The starting design is an antibody Fv modelled against a DUF5751 domain-containing protein from Stygiolobus.

Target sequence: MKALLVLVAMKDENLEKTFRKVFADVRSSGSKKAFINVISEQPFHKVVDYIREPMLDNIDIGYELFLWKRDDIAKVVEENSKKEFDGVLLYCDSENRVLIEKLFSQLPNNIRANLLKDNCRNPSV

Starting design: VH: EVQLVESGGGLVQPGGSLRLSCAASEITSGGYLMRWVRQAPGKGLEWVSDILNPVNIFYADSVKGRFSISRDNSKNTMYLQMSDLRAEDTAVYYCARVNLLRGLSTDVWGQGTTVTVSS VL: DIQMTQSPASLSASVGDRVTISCQASQDVERYLNWYQHKPGRAPKLLIFDASRLHTGVPSRFSGSGSGTHFTLTISSLQPEDIATYYCLQDYLLPSTFGGGTKVEIK

Backbone model:
Amino acid sequence: MKALLVLVAMKDENLEKTFRKVFADVRSSGSKKAFINVISEQPFHKVVDYIREPMLDNIDIGYELFLWKRDDIAKVVEENSKKEFDGVLLYCDSENRVLIEKLFSQLPNNIRANLLKDNCRNPSV
Amino acid sequence: EVQLVESGGGLVQPGGSLRLSCAASEITSGGYLMRWVRQAPGKGLEWVSDILNPVNIFYADSVKGRFSISRDNSKNTMYLQMSDLRAEDTAVYYCARVNLLRGLSTDVWGQGTTVTVSS
Amino acid sequence: DIQMTQSPASLSASVGDRVTISCQASQDVERYLNWYQHKPGRAPKLLIFDASRLHTGVPSRFSGSGSGTHFTLTISSLQPEDIATYYCLQDYLLPSTFGGGTKVEIK
Repeated sequence: MKALLVLVAMKDENLEKTFRKVFADVRSSGSKKAFINVISEQPFHKVVDYIREPMLDNIDIGYELFLWKRDDIAKVVEENSKKEFDGVLLYCDSENRVLIEKLFSQLPNNIRANLLKDNCRNPSV
Repeated sequence: EVQLVESGGGLVQPGGSLRLSCAASEITSGGYLMRWVRQAPGKGLEWVSDILNPVNIFYADSVKGRFSISRDNSKNTMYLQMSDLRAEDTAVYYCARVNLLRGLSTDVWGQGTTVTVSS
Repeated sequence: DIQMTQSPASLSASVGDRVTISCQASQDVERYLNWYQHKPGRAPKLLIFDASRLHTGVPSRFSGSGSGTHFTLTISSLQPEDIATYYCLQDYLLPSTFGGGTKVEIK
């Protein structure tokens, strides 16, 4: 199994719930590696505080965490274009939908072809 | 058990350059960033720099623009490139690991490497 | 920047004494306060994280308390091997900042 690309852009209060879903989706895919990219304007340590418990509950998954600001889209694309992925998972709220769609559209075709879940189409709010 | 070993310290003249290395004994999945902390003679501990990845890099104001931190995960090694060194940069430099998942605690430390900046 | 003030700067106590070291933050750091022990010629060592949680392998005579702006490290019964300088560190906001340290000696 190759790795999954995970893109998350959610309001802070929804990050814990979203990460629980991320790890459930990673497990159901059968993958043991995930490159998890969180886009947030919050200070680094506040983001970590929101996601700590889901991450601790899933330490057996080989994840790498990347923390980005909204202005970093080109860098997110550049960093992830260096890697191969078996799937892409998207998670966003309605406020960040345009951002995630723009980011996804700039990824190479071979990555975009592997979209497994788009959790931006059914925002919980 | 993770172990951290620093190297690259030495005597250097003001304005000089030096590169410190920090080798980690094993890779850990998720939840860690790497840190440099220094202690000048007769002084307390001072935070210098953090790195999670090439885009999540942070510096103390006292070293910003002169020091450059980097990380090579394929070699389990972190580097601190120091340039334009000054007398006040004389210190023991510790590399350390920050556990994001346990209170942002700095839970593993190296033994330190000494940098002396002197005419 | 968040300033961390430790007191006392040094102390001397007998084996078996209860020792308390305080750390005051210039602004609210929530629970992002950790305590370290540093012996000359050795690496610093984590004692307490999240203000009050004991790190693995640290003797139970060490404890931490507090939140917000005022924190304490307590050694319930001082031992000869506890001779060291003790530091608090806040990781709430960058730059992360240490207290000035408390040097503990045995009479």

Residues are numbered sequentially along each chain, not by an antibody scheme. All structures and binding effects here are computed, and only experiments could confirm them.

The Fv sits across a target helix and a neighbouring strand. Heavy-chain CDR-H2 meets the strand at target Phe66, Leu67 and Trp68, while leucines from all three heavy-chain loops cover target Phe44, His45, Val48, Met55 and Leu56 on the helix. On the polar side, light-chain Glu30 pairs with target Lys46, and light-chain Arg31 and Tyr32 engage target Asp49. This design is the first template, the running best against which each mutant is compared.

## Mutant 1: heavy-chain 104

Mutating heavy-chain leucine 104 to glycine leaves predicted binding essentially unchanged. The leucine's contact with target His45 disappears and the pose shifts, letting the backbone of heavy-chain Leu100 and Leu101 hydrogen-bond to target Arg52. These gains may offset the loss. The template stays.

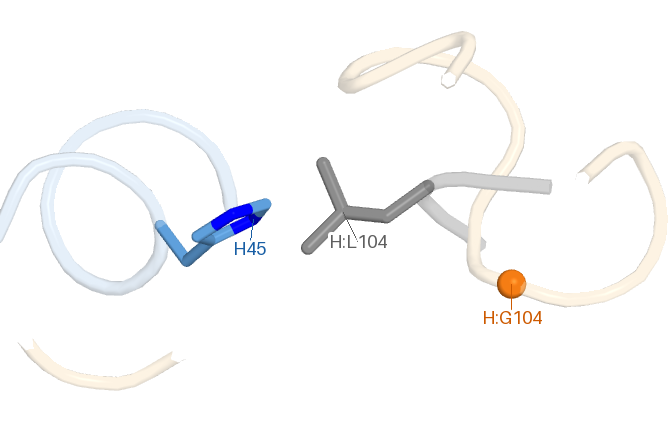
Heavy-chain leucine 104 to glycine near target His45, with the old side chain gray, the new residue orange and the target blue. Only one of the repeated predictions is pictured each time, with dashes for its possible hydrogen bonds; the description keeps to bonds found in a majority of the models.

## Mutant 2: heavy-chain 56

With heavy-chain asparagine 56 changed to leucine, predicted binding is reduced. The asparagine lies against target Leu67 and hydrogen-bonds to its backbone. Leucine is similar in size but has no amide to make that bond, which may be why the mutant cannot be placed reliably on the target. It is dropped.

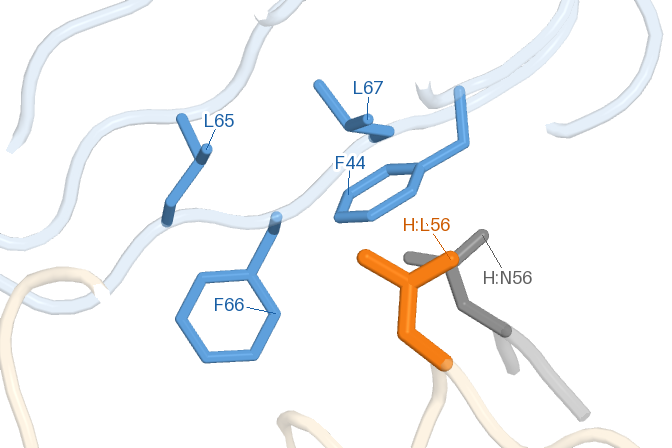
Heavy-chain asparagine 56 to leucine, with target Phe44, Leu65, Phe66 and Leu67.

## Mutant 3: light-chain 94

Changing light-chain leucine 94 to tyrosine improves predicted binding. Neither residue touches the target consistently in this comparison, although the backbone of light-chain Asp91 gains a hydrogen bond to target His45. The effect may be indirect, through the positioning of CDR-L3. This mutant becomes the template.

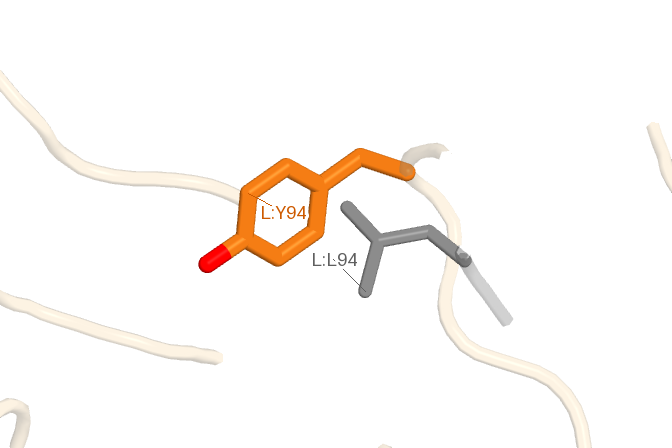
Light-chain leucine 94 to tyrosine, with no target residue near enough to draw.

## Mutant 4: heavy-chain 53

Heavy-chain asparagine 53 to leucine is far inferior by the computed score. In the template, the asparagine rests on target Phe66 and hydrogen-bonds to the backbone of target Leu65. With leucine, no dependable binding mode emerges. As at position 56, the strand's exposed backbone seems to need a polar partner, despite the hydrophobic side chains around it. Asn53 stays.

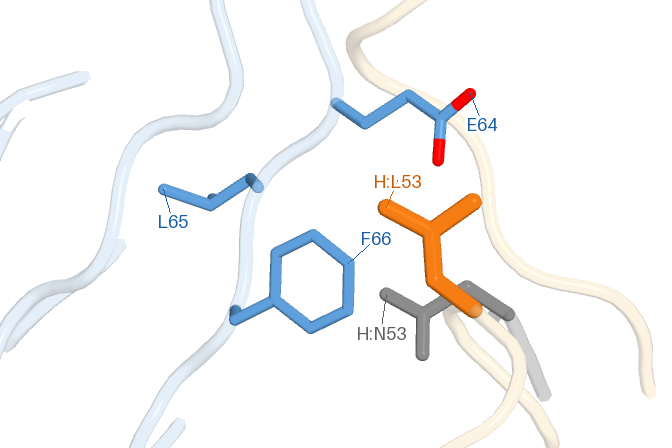
Heavy-chain asparagine 53 to leucine, with target Glu64, Leu65 and Phe66.

## Mutant 5: light-chain 92 and 93

Light-chain tyrosine 92 to phenylalanine, together with leucine 93 to isoleucine, makes no clear difference to predicted binding. Position 92 now only grazes target Lys46, and position 93 lets go of target Pro43. The tyrosine hydroxyl and these two contacts appear to contribute little here. Neither mutation is kept.

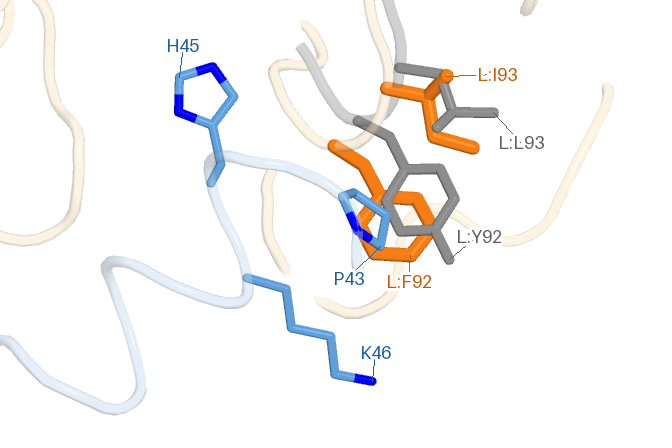
Light-chain tyrosine 92 to phenylalanine and leucine 93 to isoleucine, with target Pro43, His45 and Lys46.

## Mutant 6: heavy-chain 100

Mutating heavy-chain leucine 100 to proline reduces predicted binding. The residue trades contact with target Phe44 for target Val48. Elsewhere, heavy-chain Val55 parts from target Glu79, and light-chain Asp91 loses its bond to target His45. Proline restricts the backbone and lacks an amide hydrogen, so it may disturb CDR-H3 enough to affect distant contacts. The template is retained.

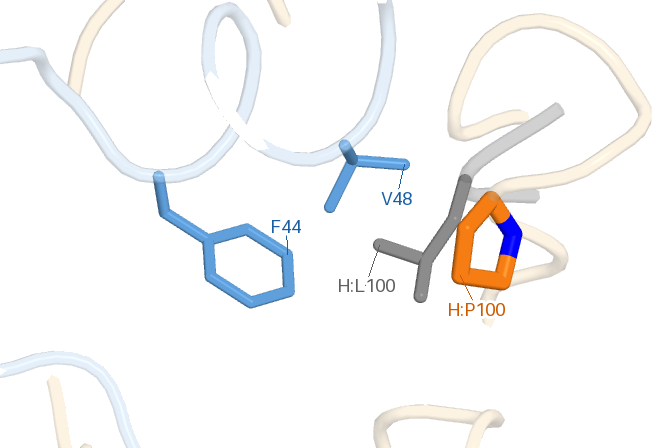
Heavy-chain leucine 100 to proline, with target Phe44 and Val48.

## Mutant 7: heavy-chain 102 and 104

When heavy-chain arginine 102 becomes lysine and leucine 104 becomes asparagine, predicted binding is greatly improved. Asn104 keeps the leucine's contact with target His45 and adds hydrogen bonds to that residue's backbone and to target Asp49 and Arg52. An amide both donates and accepts hydrogen bonds, which suits this mix of charges. Lys102 only brushes target Arg52, and light-chain Asp91 loses its bond to target His45. The new polar network is a plausible explanation, but neither mutation is tested alone. Both enter the template.

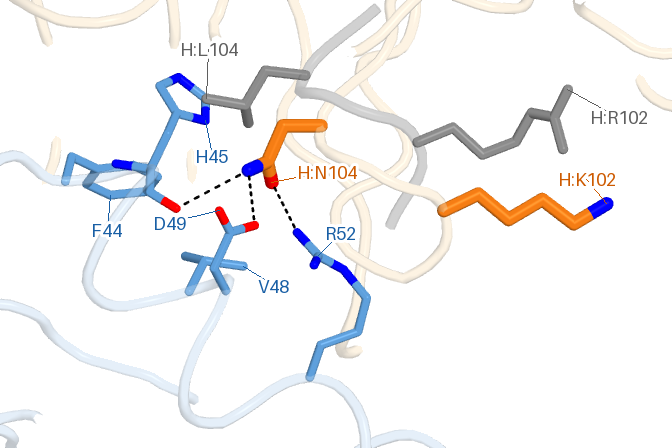
Heavy-chain leucine 104 to asparagine and arginine 102 to lysine, with target Phe44, His45, Val48, Asp49 and Arg52.

## Mutant 8: heavy-chain 58 and light-chain 32

Heavy-chain phenylalanine 58 to methionine, combined with light-chain tyrosine 32 to arginine, is inferior by the computed score. Met58 gives up the ring's contact with target Phe44. Tyr32 spans target His45, Lys46 and Asp49, hydrogen-bonding to the last, whereas Arg32 forms a salt bridge with Asp49 but brings positive charge close to target Arg52. Heavy-chain Asn104 also loses its bonds to target Asp49 and the His45 backbone. The new salt bridge apparently cannot repay these costs, and both aromatic residues stay.

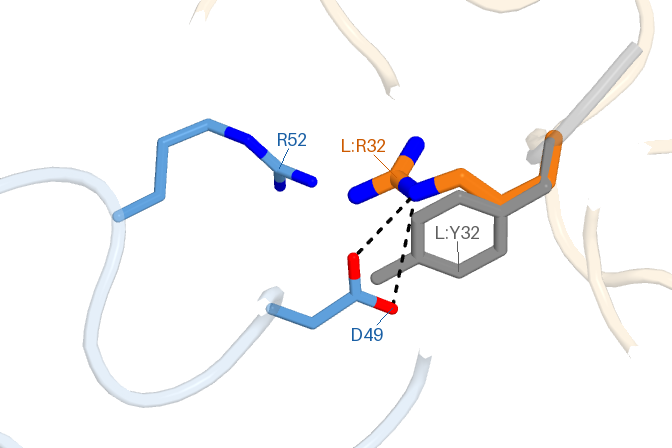
Light-chain tyrosine 32 to arginine, with target Asp49 and Arg52 and the old binder laid onto the new pose.

## Mutant 9: heavy-chain 100 and light-chain 92

With heavy-chain leucine 100 changed to isoleucine and light-chain tyrosine 92 to methionine, predicted binding is sharply reduced. Ile100 preserves the leucine's contacts with target Phe44, Val48 and Arg52. Met92 only skims target Pro43, His45 and Lys46, where the tyrosine sat against Pro43. Heavy-chain Asn104 again loses the same two bonds. Branching near the backbone at 100 or losing the ring at 92 could be responsible. The pair is discarded.

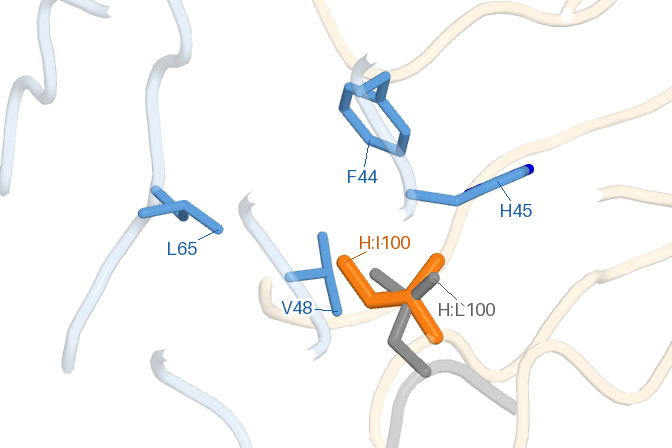
Heavy-chain leucine 100 to isoleucine, with target Phe44, His45, Val48 and Leu65.

## Mutant 10: heavy-chain 102 and light-chain 94

Changing heavy-chain lysine 102 to glutamate and light-chain tyrosine 94 to glutamine reduces predicted binding. Despite its opposite charge, Glu102 forms no salt bridge with target Arg52 and remains peripheral. In this template, Tyr94 leans on target Phe44 and hydrogen-bonds to target His45, while glutamine scarcely reaches either. Losing the ring and hydroxyl is the likelier cause, though it is not isolated. The template stands.

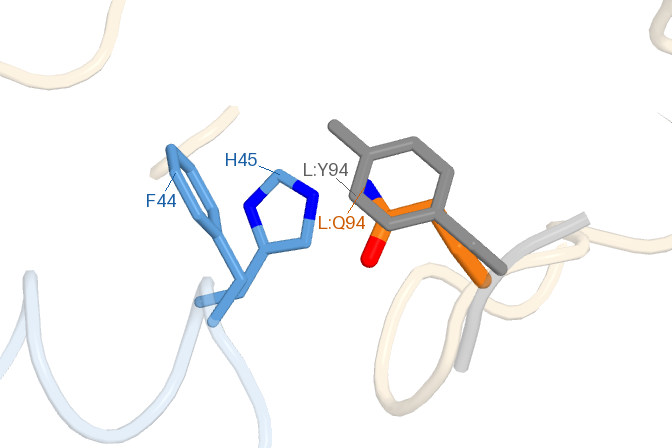
Light-chain tyrosine 94 to glutamine, with target Phe44 and His45.

## Mutant 11: heavy-chain 100

Heavy-chain leucine 100 to methionine leaves predicted binding about level. Methionine keeps the contact with target Val48 and the backbone bond to target Arg52, but loses target Phe44. That particular contact therefore seems dispensable, and probably does not explain the proline result by itself. Leucine is retained.

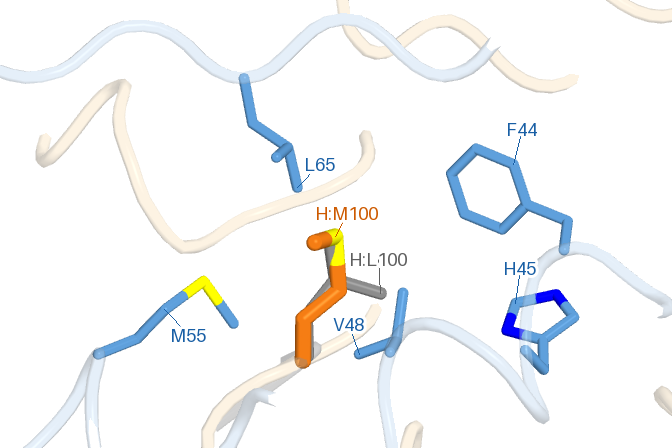
Heavy-chain leucine 100 to methionine, with target Phe44, His45, Val48, Met55 and Leu65.

## Mutant 12: heavy-chain 103

The mutation of heavy-chain glycine 103 to isoleucine is superior by the computed score. Both residues touch target Arg52 only lightly, but the surrounding hydrogen bonds rearrange. Arg52 now bonds to the backbone of heavy-chain Lys102 instead of to Leu100 and Asn104, and Asn104 gains a bond to target His45. Replacing flexible glycine may settle the loop into a favorable shape. Ile103 joins the template.

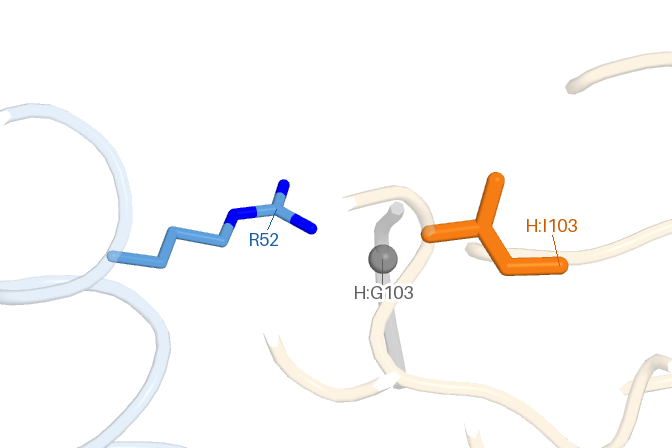
Heavy-chain glycine 103 to isoleucine, with target Arg52.

## Mutant 13: heavy-chain 104 and light-chain 30

When heavy-chain asparagine 104 becomes arginine and light-chain glutamate 30 becomes aspartate, predicted binding is much reduced. Arg104 forms a salt bridge with target Asp49, but abandons target His45 and Val48 and crowds the like-charged target Arg52. The shorter Asp30 keeps its salt bridge to target Lys46 with less packing. The blame cannot be divided, but the pattern echoes mutant 8: an arginine that reaches Asp49 also meets Arg52. Neither mutation is carried forward.

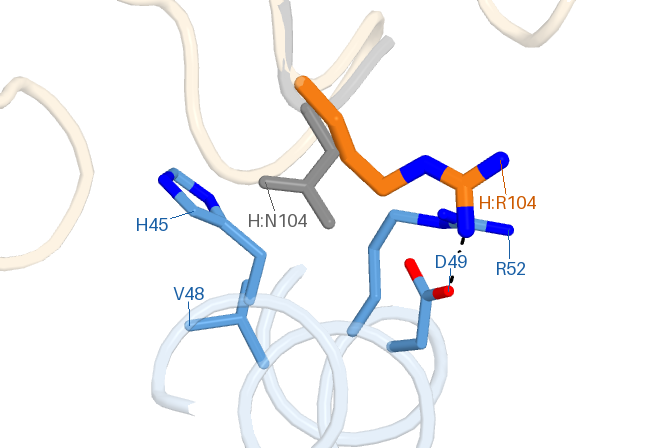
Heavy-chain asparagine 104 to arginine, with target His45, Val48, Asp49 and Arg52.

## Mutant 14: heavy-chain 31 and light-chain 93

Heavy-chain glycine 31 to leucine, together with light-chain leucine 93 to tyrosine, improves predicted binding. Leu31 reaches target Leu65, adding a hydrophobic contact where glycine offered none. Tyr93 rests on target Pro43, as the leucine did. Target Arg52 switches back to the backbone of heavy-chain Leu100, while heavy-chain Asn104 and light-chain Glu30 lose some packing. Both mutations pass into the template.

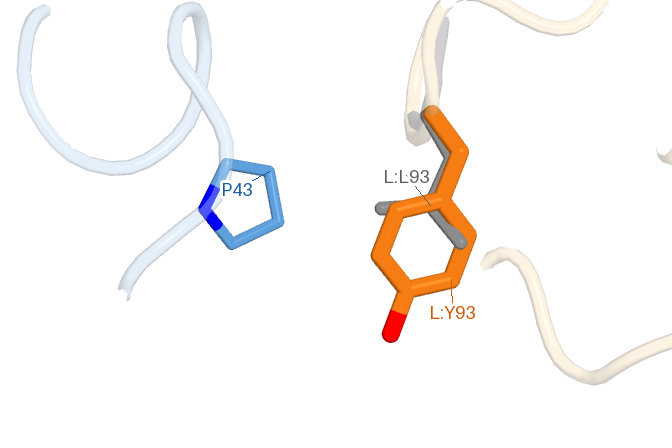
Light-chain leucine 93 to tyrosine, with target Pro43.

## Mutant 15: light-chain 93

With light-chain tyrosine 93 changed to valine, predicted binding is effectively unchanged. The smaller side chain still meets target Pro43, so a ring seems unnecessary. This hints, without proving it, that heavy-chain Leu31 supplies the previous gain. Tyr93 stays.

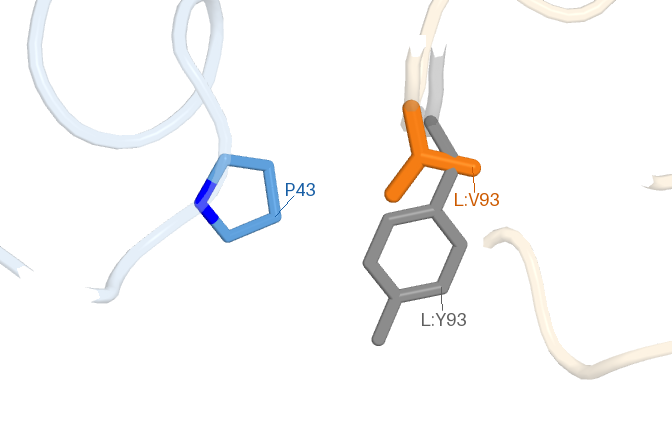
Light-chain tyrosine 93 to valine, with target Pro43.

## The resulting design

Mutant 14 is the best overall, with a confidently modelled interface and predicted binding greatly improved over the start. It carries heavy-chain Leu31, Lys102, Ile103 and Asn104, and light-chain Tyr93 and Tyr94.

Final design: VH: EVQLVESGGGLVQPGGSLRLSCAASEITSGLYLMRWVRQAPGKGLEWVSDILNPVNIFYADSVKGRFSISRDNSKNTMYLQMSDLRAEDTAVYYCARVNLLKINSTDVWGQGTTVTVSS VL: DIQMTQSPASLSASVGDRVTISCQASQDVERYLNWYQHKPGRAPKLLIFDASRLHTGVPSRFSGSGSGTHFTLTISSLQPEDIATYYCLQDYYYPSTFGGGTKVEIK

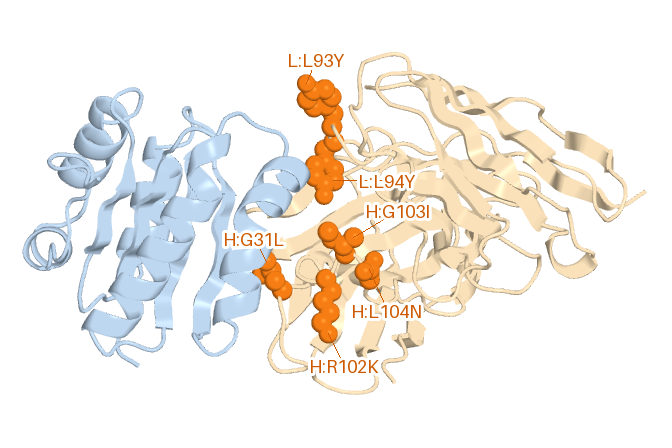
The final complex, with the target pale blue, the binder pale orange and side chains that differ from the start as orange spheres.

## What this target wants

Along the target strand, the predictions favor hydrogen-bonding side chains: heavy-chain Asn53 and Asn56 engage the backbone of target Leu65 and Leu67. Hydrophobic residues fit alongside, with heavy-chain Leu31 on target Leu65 and heavy-chain Val55 on target Phe66 and Trp68.

On the helix, they favor a hydrophobic cover for target Phe44, supplied by heavy-chain Leu33, Leu52, Phe58 and Leu100 and light-chain Tyr94, with heavy-chain Leu101 over target Met55 and Leu56. Heavy-chain 100 also accepts methionine, isoleucine is preferred to glycine at 103, and light-chain 93 tolerates varied side chains.

Around target His45, Asp49 and Arg52, neutral hydrogen-bonding residues fare best: light-chain Tyr32 and Tyr94 and heavy-chain Asn104, though the asparagine's contacts vary and are not among the final model's firm ones. Light-chain Glu30 complements target Lys46.

The predictions argue against leucine in place of either CDR-H2 asparagine and against proline at heavy-chain 100. More tentatively, since the evidence comes from paired mutations, they disfavor removing the rings at heavy-chain 58 and light-chain 32, 92 and 94, or adding arginine where target Asp49 and Arg52 lie side by side.